The target is a glycosyltransferase family 4 protein from a Gammaproteobacteria bacterium.

Target sequence: MERLLVTSDLRAIAVGRLVPVKRFDVLIQAWKHIPNHISIVGAGPERLRLETLVANLGLQDRVNFLGERSDVQDLFTDHQMLVATSEREGFGYVFLEALQANLVVISTATGIAADLIPNEYLIDPLSVANVSLTVNRTLRDFERAKQDFESVWIQAGDMTVKKMVTETFATYQDTLTQRNSFKKSR

Starting binder: MSKEERERFERQFRELVRVYIEMLKLAAELKRQIEEEIRELEEDEDDDEDKEEELKELKELLKKLKEHFEDGVEWFRNRLKWYKRKLEEDR

All structures and binding outcomes here are computed predictions, with no experimental measurements behind them.

What impact does p.Leu65Phe + p.Arg79Lys + p.Lys81Gln have on predicted binding strength? Essentially none. In the binder's second helix, Phe65 still lies against target Phe169 and Tyr172, Lys79 keeps the salt bridge to target Glu97, and Gln81 still meets target Ser70. These swaps largely preserve the old roles. Only improvements are carried forward, so the starting binder remains the current lead.

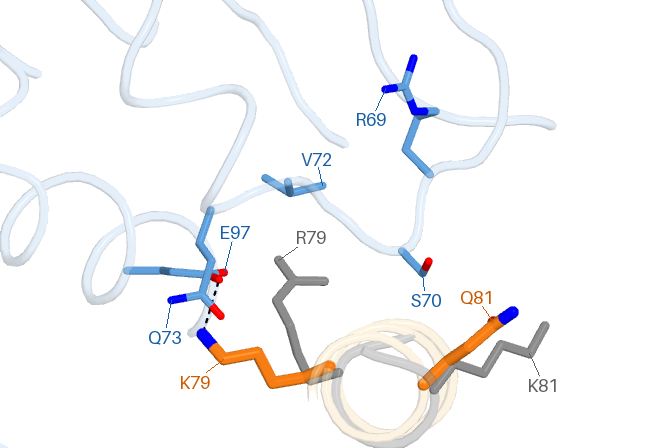
Swaps p.Arg79Lys + p.Lys81Gln near target Ser70, Gln73 and Glu97, with old side chains gray, new ones orange and target residues blue. Each close-up shows one of several predicted models, with close polar atoms joined by dashes; the text counts only contacts that most of the models share.

Does p.Ile34Val + p.Glu70Leu give better predicted affinity than the current lead has? No, about equal affinity. The smaller Val34, in the first helix, still reaches target Leu176. Leu70 touches target Arg17 without the old salt bridge, but binder Glu67 picks up that pairing, which may compensate.

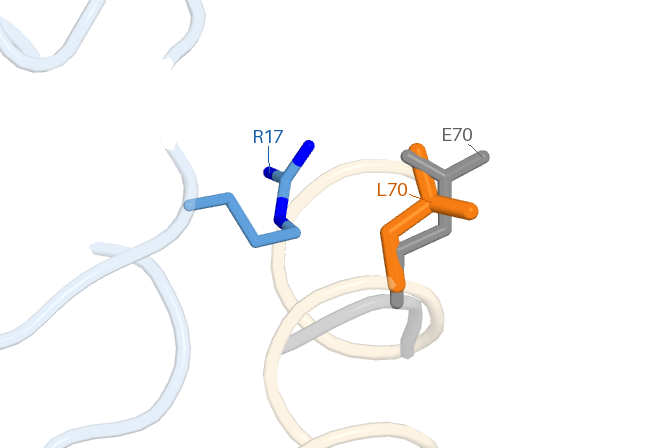
Swap p.Glu70Leu beside target Arg17.

Does p.Lys64Asn + p.His68Asp weaken the modelled interaction? No, it tightens, and this mutant becomes the current lead. Both sites, in the second helix, face a target loop bearing Arg88. Asp68 gives up some of histidine's packing but forms a salt bridge with that arginine and keeps a hydrogen bond to target Tyr172. Asn64 sheds lysine's positive charge and also hydrogen-bonds to the arginine. Better charge matching probably helps, though neither swap is tested alone.

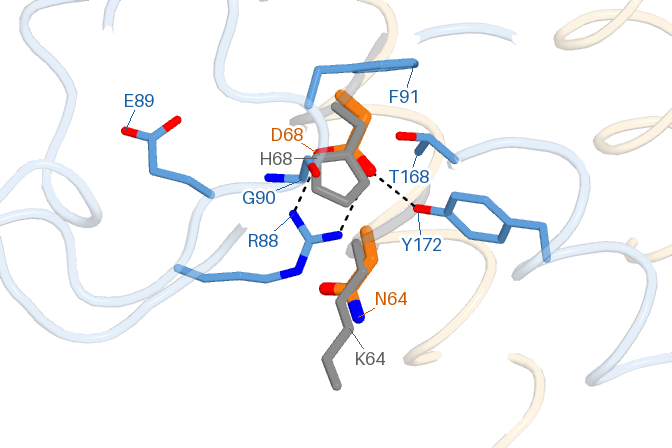
Swaps p.Lys64Asn + p.His68Asp with target Arg88, Gly90, Phe91 and Tyr172.

Does the p.Glu67Arg + p.Trp82Tyr + p.Lys86Glu mutant enhance predicted binding? No, it reduces binding. Near the binder's C-terminus, Tyr82 retains tryptophan's contacts, but Glu86 turns a salt bridge with target Asp74 into a like-charge encounter. Arg67 loses a backbone hydrogen bond to target Arg17 and meets target Val21 instead. The charge reversals are the likelier causes.

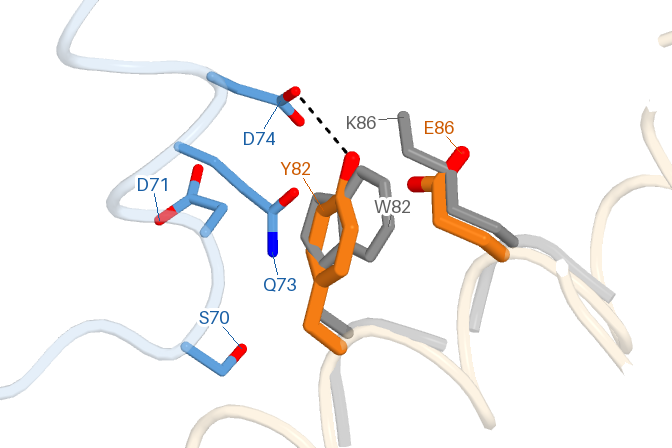
Swaps p.Trp82Tyr + p.Lys86Glu with target Ser70, Asp71, Gln73 and Asp74.

Is p.Leu26Glu + p.Leu30Met + p.Gly72Ser deleterious to predicted binding? No, it is advantageous, and this mutant takes over as the current lead. In the first helix, Glu26 stays against target Phe169, while Met30 leaves that ring but keeps target Tyr172 and Gln173. In the second, Gly72 only grazes target Tyr93, whereas Ser72 hydrogen-bonds to it and also contacts target Phe91. Filling that gap with a small polar group plausibly explains the gain, although the swaps are not separated.

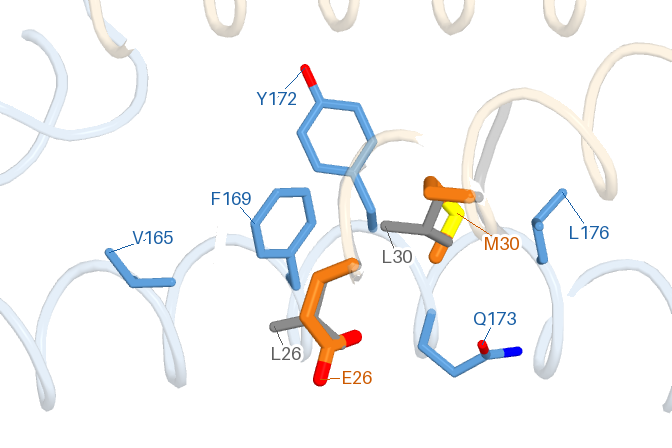
Swaps p.Leu26Glu + p.Leu30Met with target Phe169, Tyr172 and Gln173.

How does p.Val19Thr + p.Glu22Leu + p.Glu74Ile affect computed binding strength? It stays about the same. Thr19, shaped like valine, keeps target Val161 and Lys162. Leu22 reaches target Lys162 and Val165, where glutamate has no lasting partner. Ile74 removes a negative charge near target Glu68 but also loses contact with it. These seemingly helpful changes bring no net gain.

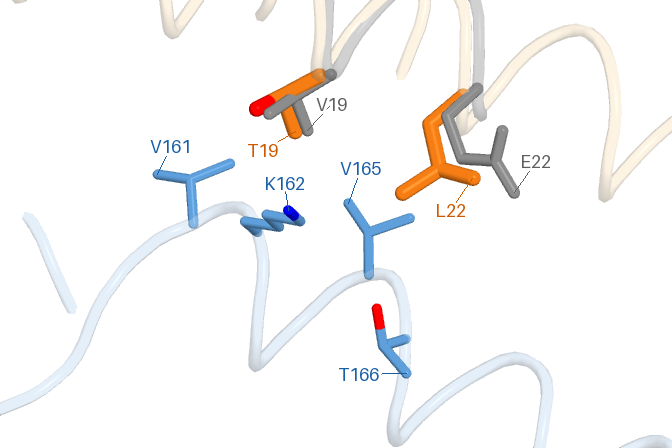
Swaps p.Val19Thr + p.Glu22Leu with target Val161, Lys162 and Val165.

Is p.Glu26Val + p.Glu37Tyr + p.Asn78Lys predicted to have better affinity than the current lead? No, poorer affinity. Val26 still touches target Phe169. Tyr37, late in the first helix, trades a salt bridge with target Arg179 for packing and backbone hydrogen bonds there and at target Lys183. Lys78 pairs with target Glu68 but loses target Arg69. Binder Val19 also slips off target Val161. With gains and losses mixed, the contacts offer no clear explanation.

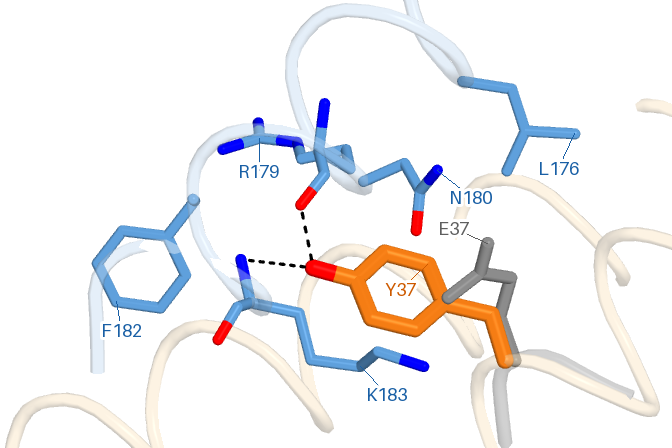
Swap p.Glu37Tyr with target Arg179, Asn180 and Lys183.

Does p.Glu22Leu + p.Asp44Arg weaken the predicted interaction? No, it is essentially unaffected. Leu22 again adds a hydrophobic contact with target Val165, apparently to little benefit. Position 44, in the loop between the binder's helices, has no stable target partner with either charge.

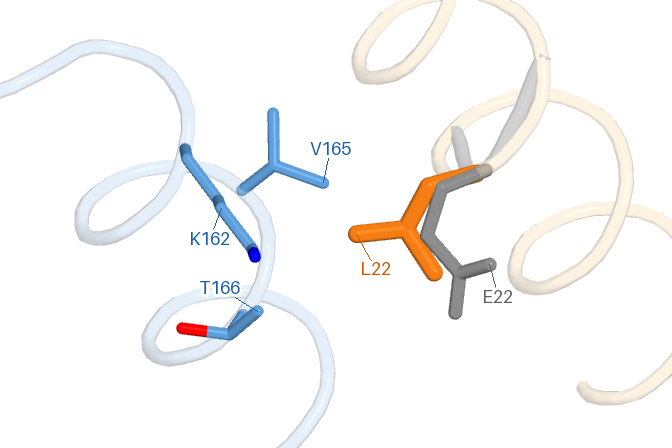
Swap p.Glu22Leu near target Lys162, Val165 and Thr166.

Does the p.Met30Tyr + p.Glu37Asp + p.Ser72Phe mutant enhance modelled binding? No, it reduces binding sharply. Tyr30 extends methionine's contacts to target Phe169 and Leu176, and Asp37 keeps the salt bridge to target Arg179. Phe72, however, loses the hydrogen bond to target Tyr93 and the contact with target Phe91. Binder Val19 and Phe76 also lose hydrophobic partners, suggesting that one or both new rings crowd the interface.

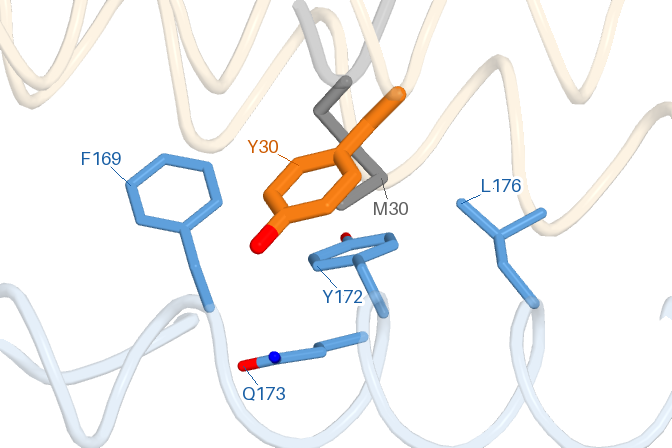
Swap p.Met30Tyr with target Phe169, Tyr172, Gln173 and Leu176.

Is p.Glu37Ala + p.Glu70Ile expected to be deleterious to binding? No, it is neutral. Ala37 gives up its bonds to target Arg179 and Asn180, and Ile70 touches target Arg17 without a salt bridge. Binder Glu57 steps in at the first arginine, so these charge pairs appear replaceable or dispensable.

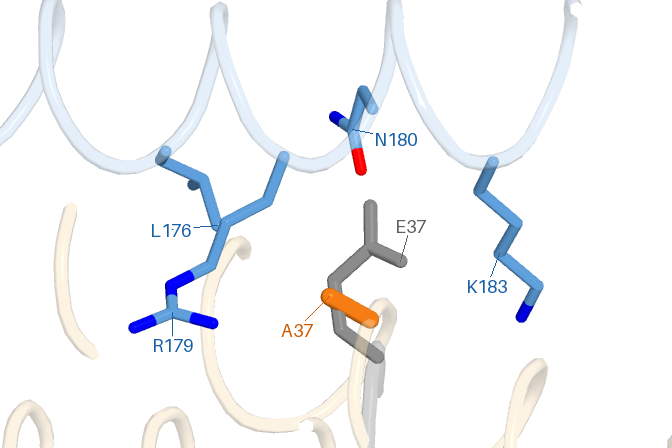
Swap p.Glu37Ala near target Leu176, Arg179 and Asn180.

What does p.Leu41Tyr + p.Glu74Leu + p.Phe76His do to predicted binding strength? Very little. Position 41, at the first helix's far end, only brushes the target with either residue. Leu74 keeps target Arg17 and Glu68 without the charge repulsion. His76 holds target Tyr93 but lets go of target Val161 and Val165, so a smaller ring seems tolerable here, at least in this combination.

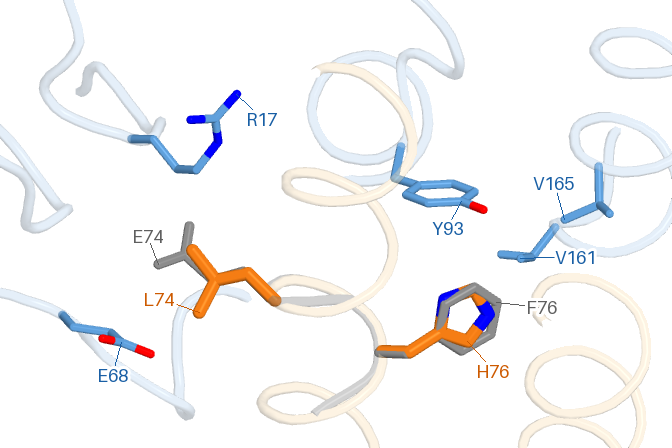
Swaps p.Glu74Leu + p.Phe76His with target Arg17, Glu68, Tyr93, Val161 and Val165.

Does p.Glu37Asp + p.Leu58Val + p.Arg79Leu give better computed affinity than the current lead has? No, poorer affinity. Asp37 loses its bonds to target Arg179 and Asn180, while Val58 still touches that arginine. Leu79 can neither pair with target Glu97 nor hydrogen-bond to target Gln73. Since earlier mutants tolerate Ala37 and Lys79, losing the positive charge at 79 is the main suspect.

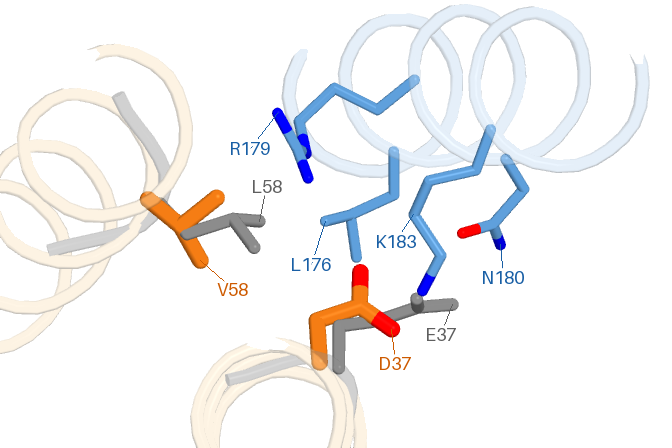
Swaps p.Glu37Asp + p.Leu58Val with target Leu176, Arg179 and Asn180.

Does p.Val19Thr + p.Glu70Ile weaken the modelled interaction? No, it is essentially unchanged. Thr19 preserves valine's contacts with target Val161 and Lys162. Ile70 drops the salt bridge to target Arg17, this time with no new pairing elsewhere, which suggests that bridge contributes little.

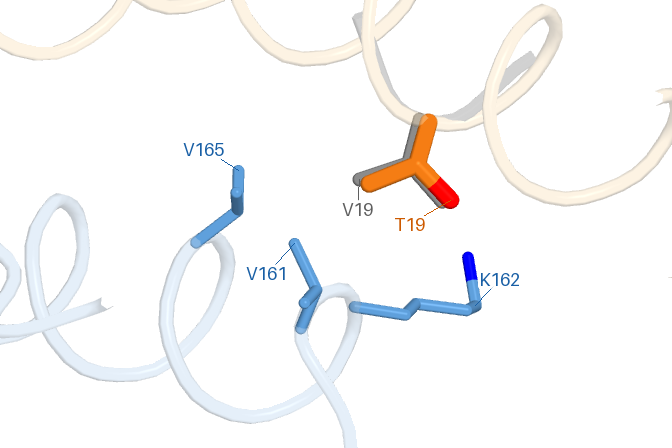
Swap p.Val19Thr with target Val161, Lys162 and Val165.

Does the p.Val19Thr + p.Gln33Lys mutant enhance predicted binding? No, binding is about the same. Thr19 again stands in for valine. Further along the first helix, Lys33 hydrogen-bonds to target Gln173, which glutamine only skims. Such a bond may gain little because water can satisfy the same groups.

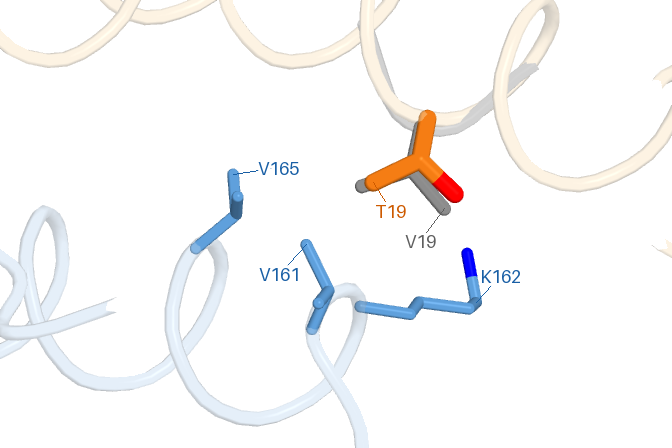
Swap p.Val19Thr beside target Val161 and Lys162.

Is p.Leu65Ile + p.Phe76Glu deleterious to predicted binding? Yes, severely. Ile65 still touches target Tyr172 but loses a backbone hydrogen bond to it. Glu76 replaces packing against target Tyr93, Val161 and Val165 with a hydrogen bond to the tyrosine. Earlier, Phe65 loses the same backbone bond and His76 the same valines without evident cost, so putting a charge in this hydrophobic patch is the likelier problem.

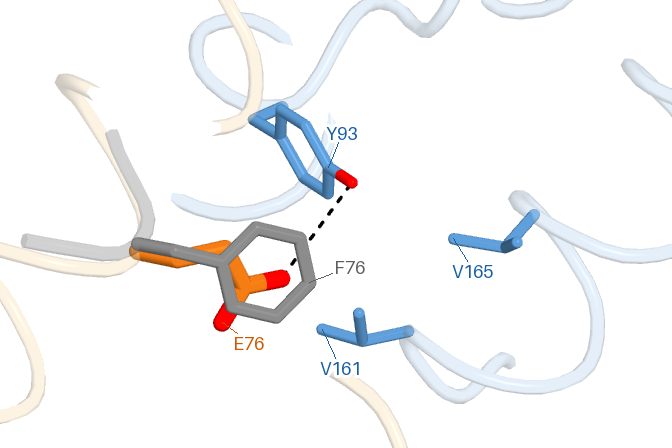
Swap p.Phe76Glu with target Tyr93, Val161 and Val165.

What impact does p.Ala27Val + p.Asn64Asp + p.Asp71Tyr have on modelled binding strength? It decreases greatly. Val27 still meets target Phe169, and Asp64 gains a salt bridge with target Arg88. Tyr71, midway along the second helix, lies against target Arg17 and Tyr93 but forfeits aspartate's salt bridges to target Arg17 and Lys22. Binder Glu67 and Glu70 also lose contacts with target Arg17. Disruption of this basic patch probably dominates, though added bulk at 27 could contribute.

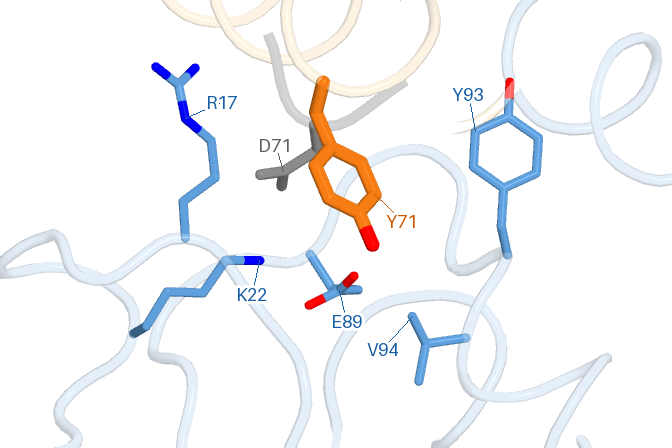
Swap p.Asp71Tyr with target Arg17, Lys22 and Tyr93.

Does p.Glu15Ala + p.Glu67Asp + p.Asp68Pro give better predicted affinity than the current lead has? No, far poorer affinity. Ala15 loses only a marginal contact with target Lys162, and Asp67 switches from target Arg17 to Arg88. Pro68 gives up the salt bridge to target Arg88 and the hydrogen bond to target Tyr172. Lacking an amide hydrogen, proline may also distort the helix, consistent with binder Leu61 losing target Tyr172 and Thr175.

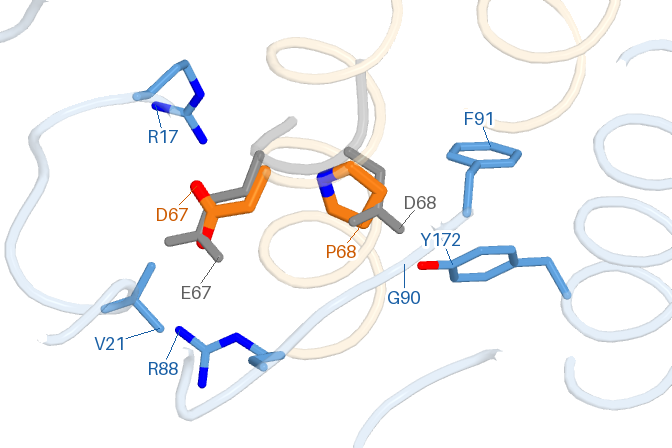
Swaps p.Glu67Asp + p.Asp68Pro with target Arg17, Arg88, Phe91 and Tyr172.

Does p.Leu61Met + p.Glu74Val weaken the predicted interaction? No, it is essentially unaffected. Flexible, hydrophobic Met61 covers target Tyr172, Thr175 and Leu176 as leucine does. Val74 keeps target Arg17 and leaves target Glu68, and removing that like-charge contact again brings no clear benefit.

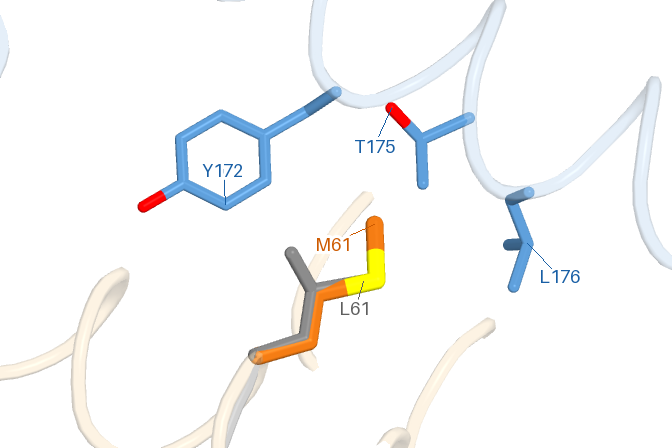
Swap p.Leu61Met with target Tyr172, Thr175 and Leu176.

The best design overall carries p.Leu26Glu + p.Leu30Met + p.Lys64Asn + p.His68Asp + p.Gly72Ser. It is predicted to bind far better than the starting binder, with a confidently modelled interface.

Final binder: MSKEERERFERQFRELVRVYIEMLKEAAEMKRQIEEEIRELEEDEDDDEDKEEELKELKELLKNLKEDFEDSVEWFRNRLKWYKRKLEEDR

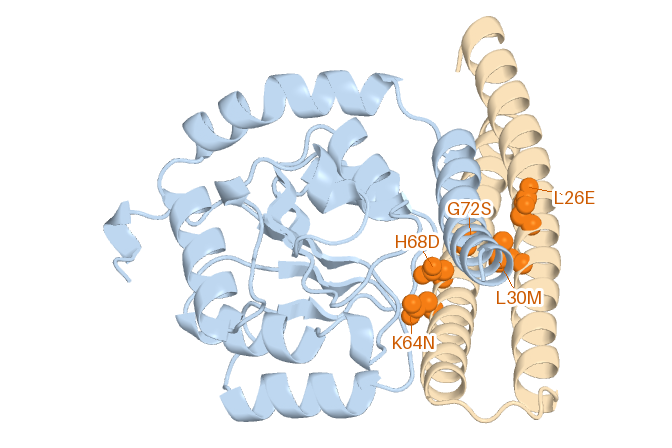
The final complex, with the target pale blue, the binder pale orange and side chains that differ from the start as orange spheres.

Because swaps come in groups, the preferences at single positions are inferences. The predictions favor a binder whose second helix matches the target's charges: Asp68, with Asn64 nearby, at target Arg88; Asp71 at target Arg17 and Lys22; and arginine or lysine at 79 for target Glu97. They also favor a small polar Ser72 at target Phe91 and Tyr93, and an uncharged ring at 76 beside binder Trp75. Moderately sized hydrophobic side chains at binder positions 23, 30, 34, 61 and 65 cover the target helix from Val165 to Leu176.

Binder positions 19, 22, 33, 44, 70 and 74 accept the swaps tried with little predicted change. The predictions argue against proline at 68, a negative charge at 76 or 86, losing the charge at 71 or 79, and large rings introduced together at 30 and 72.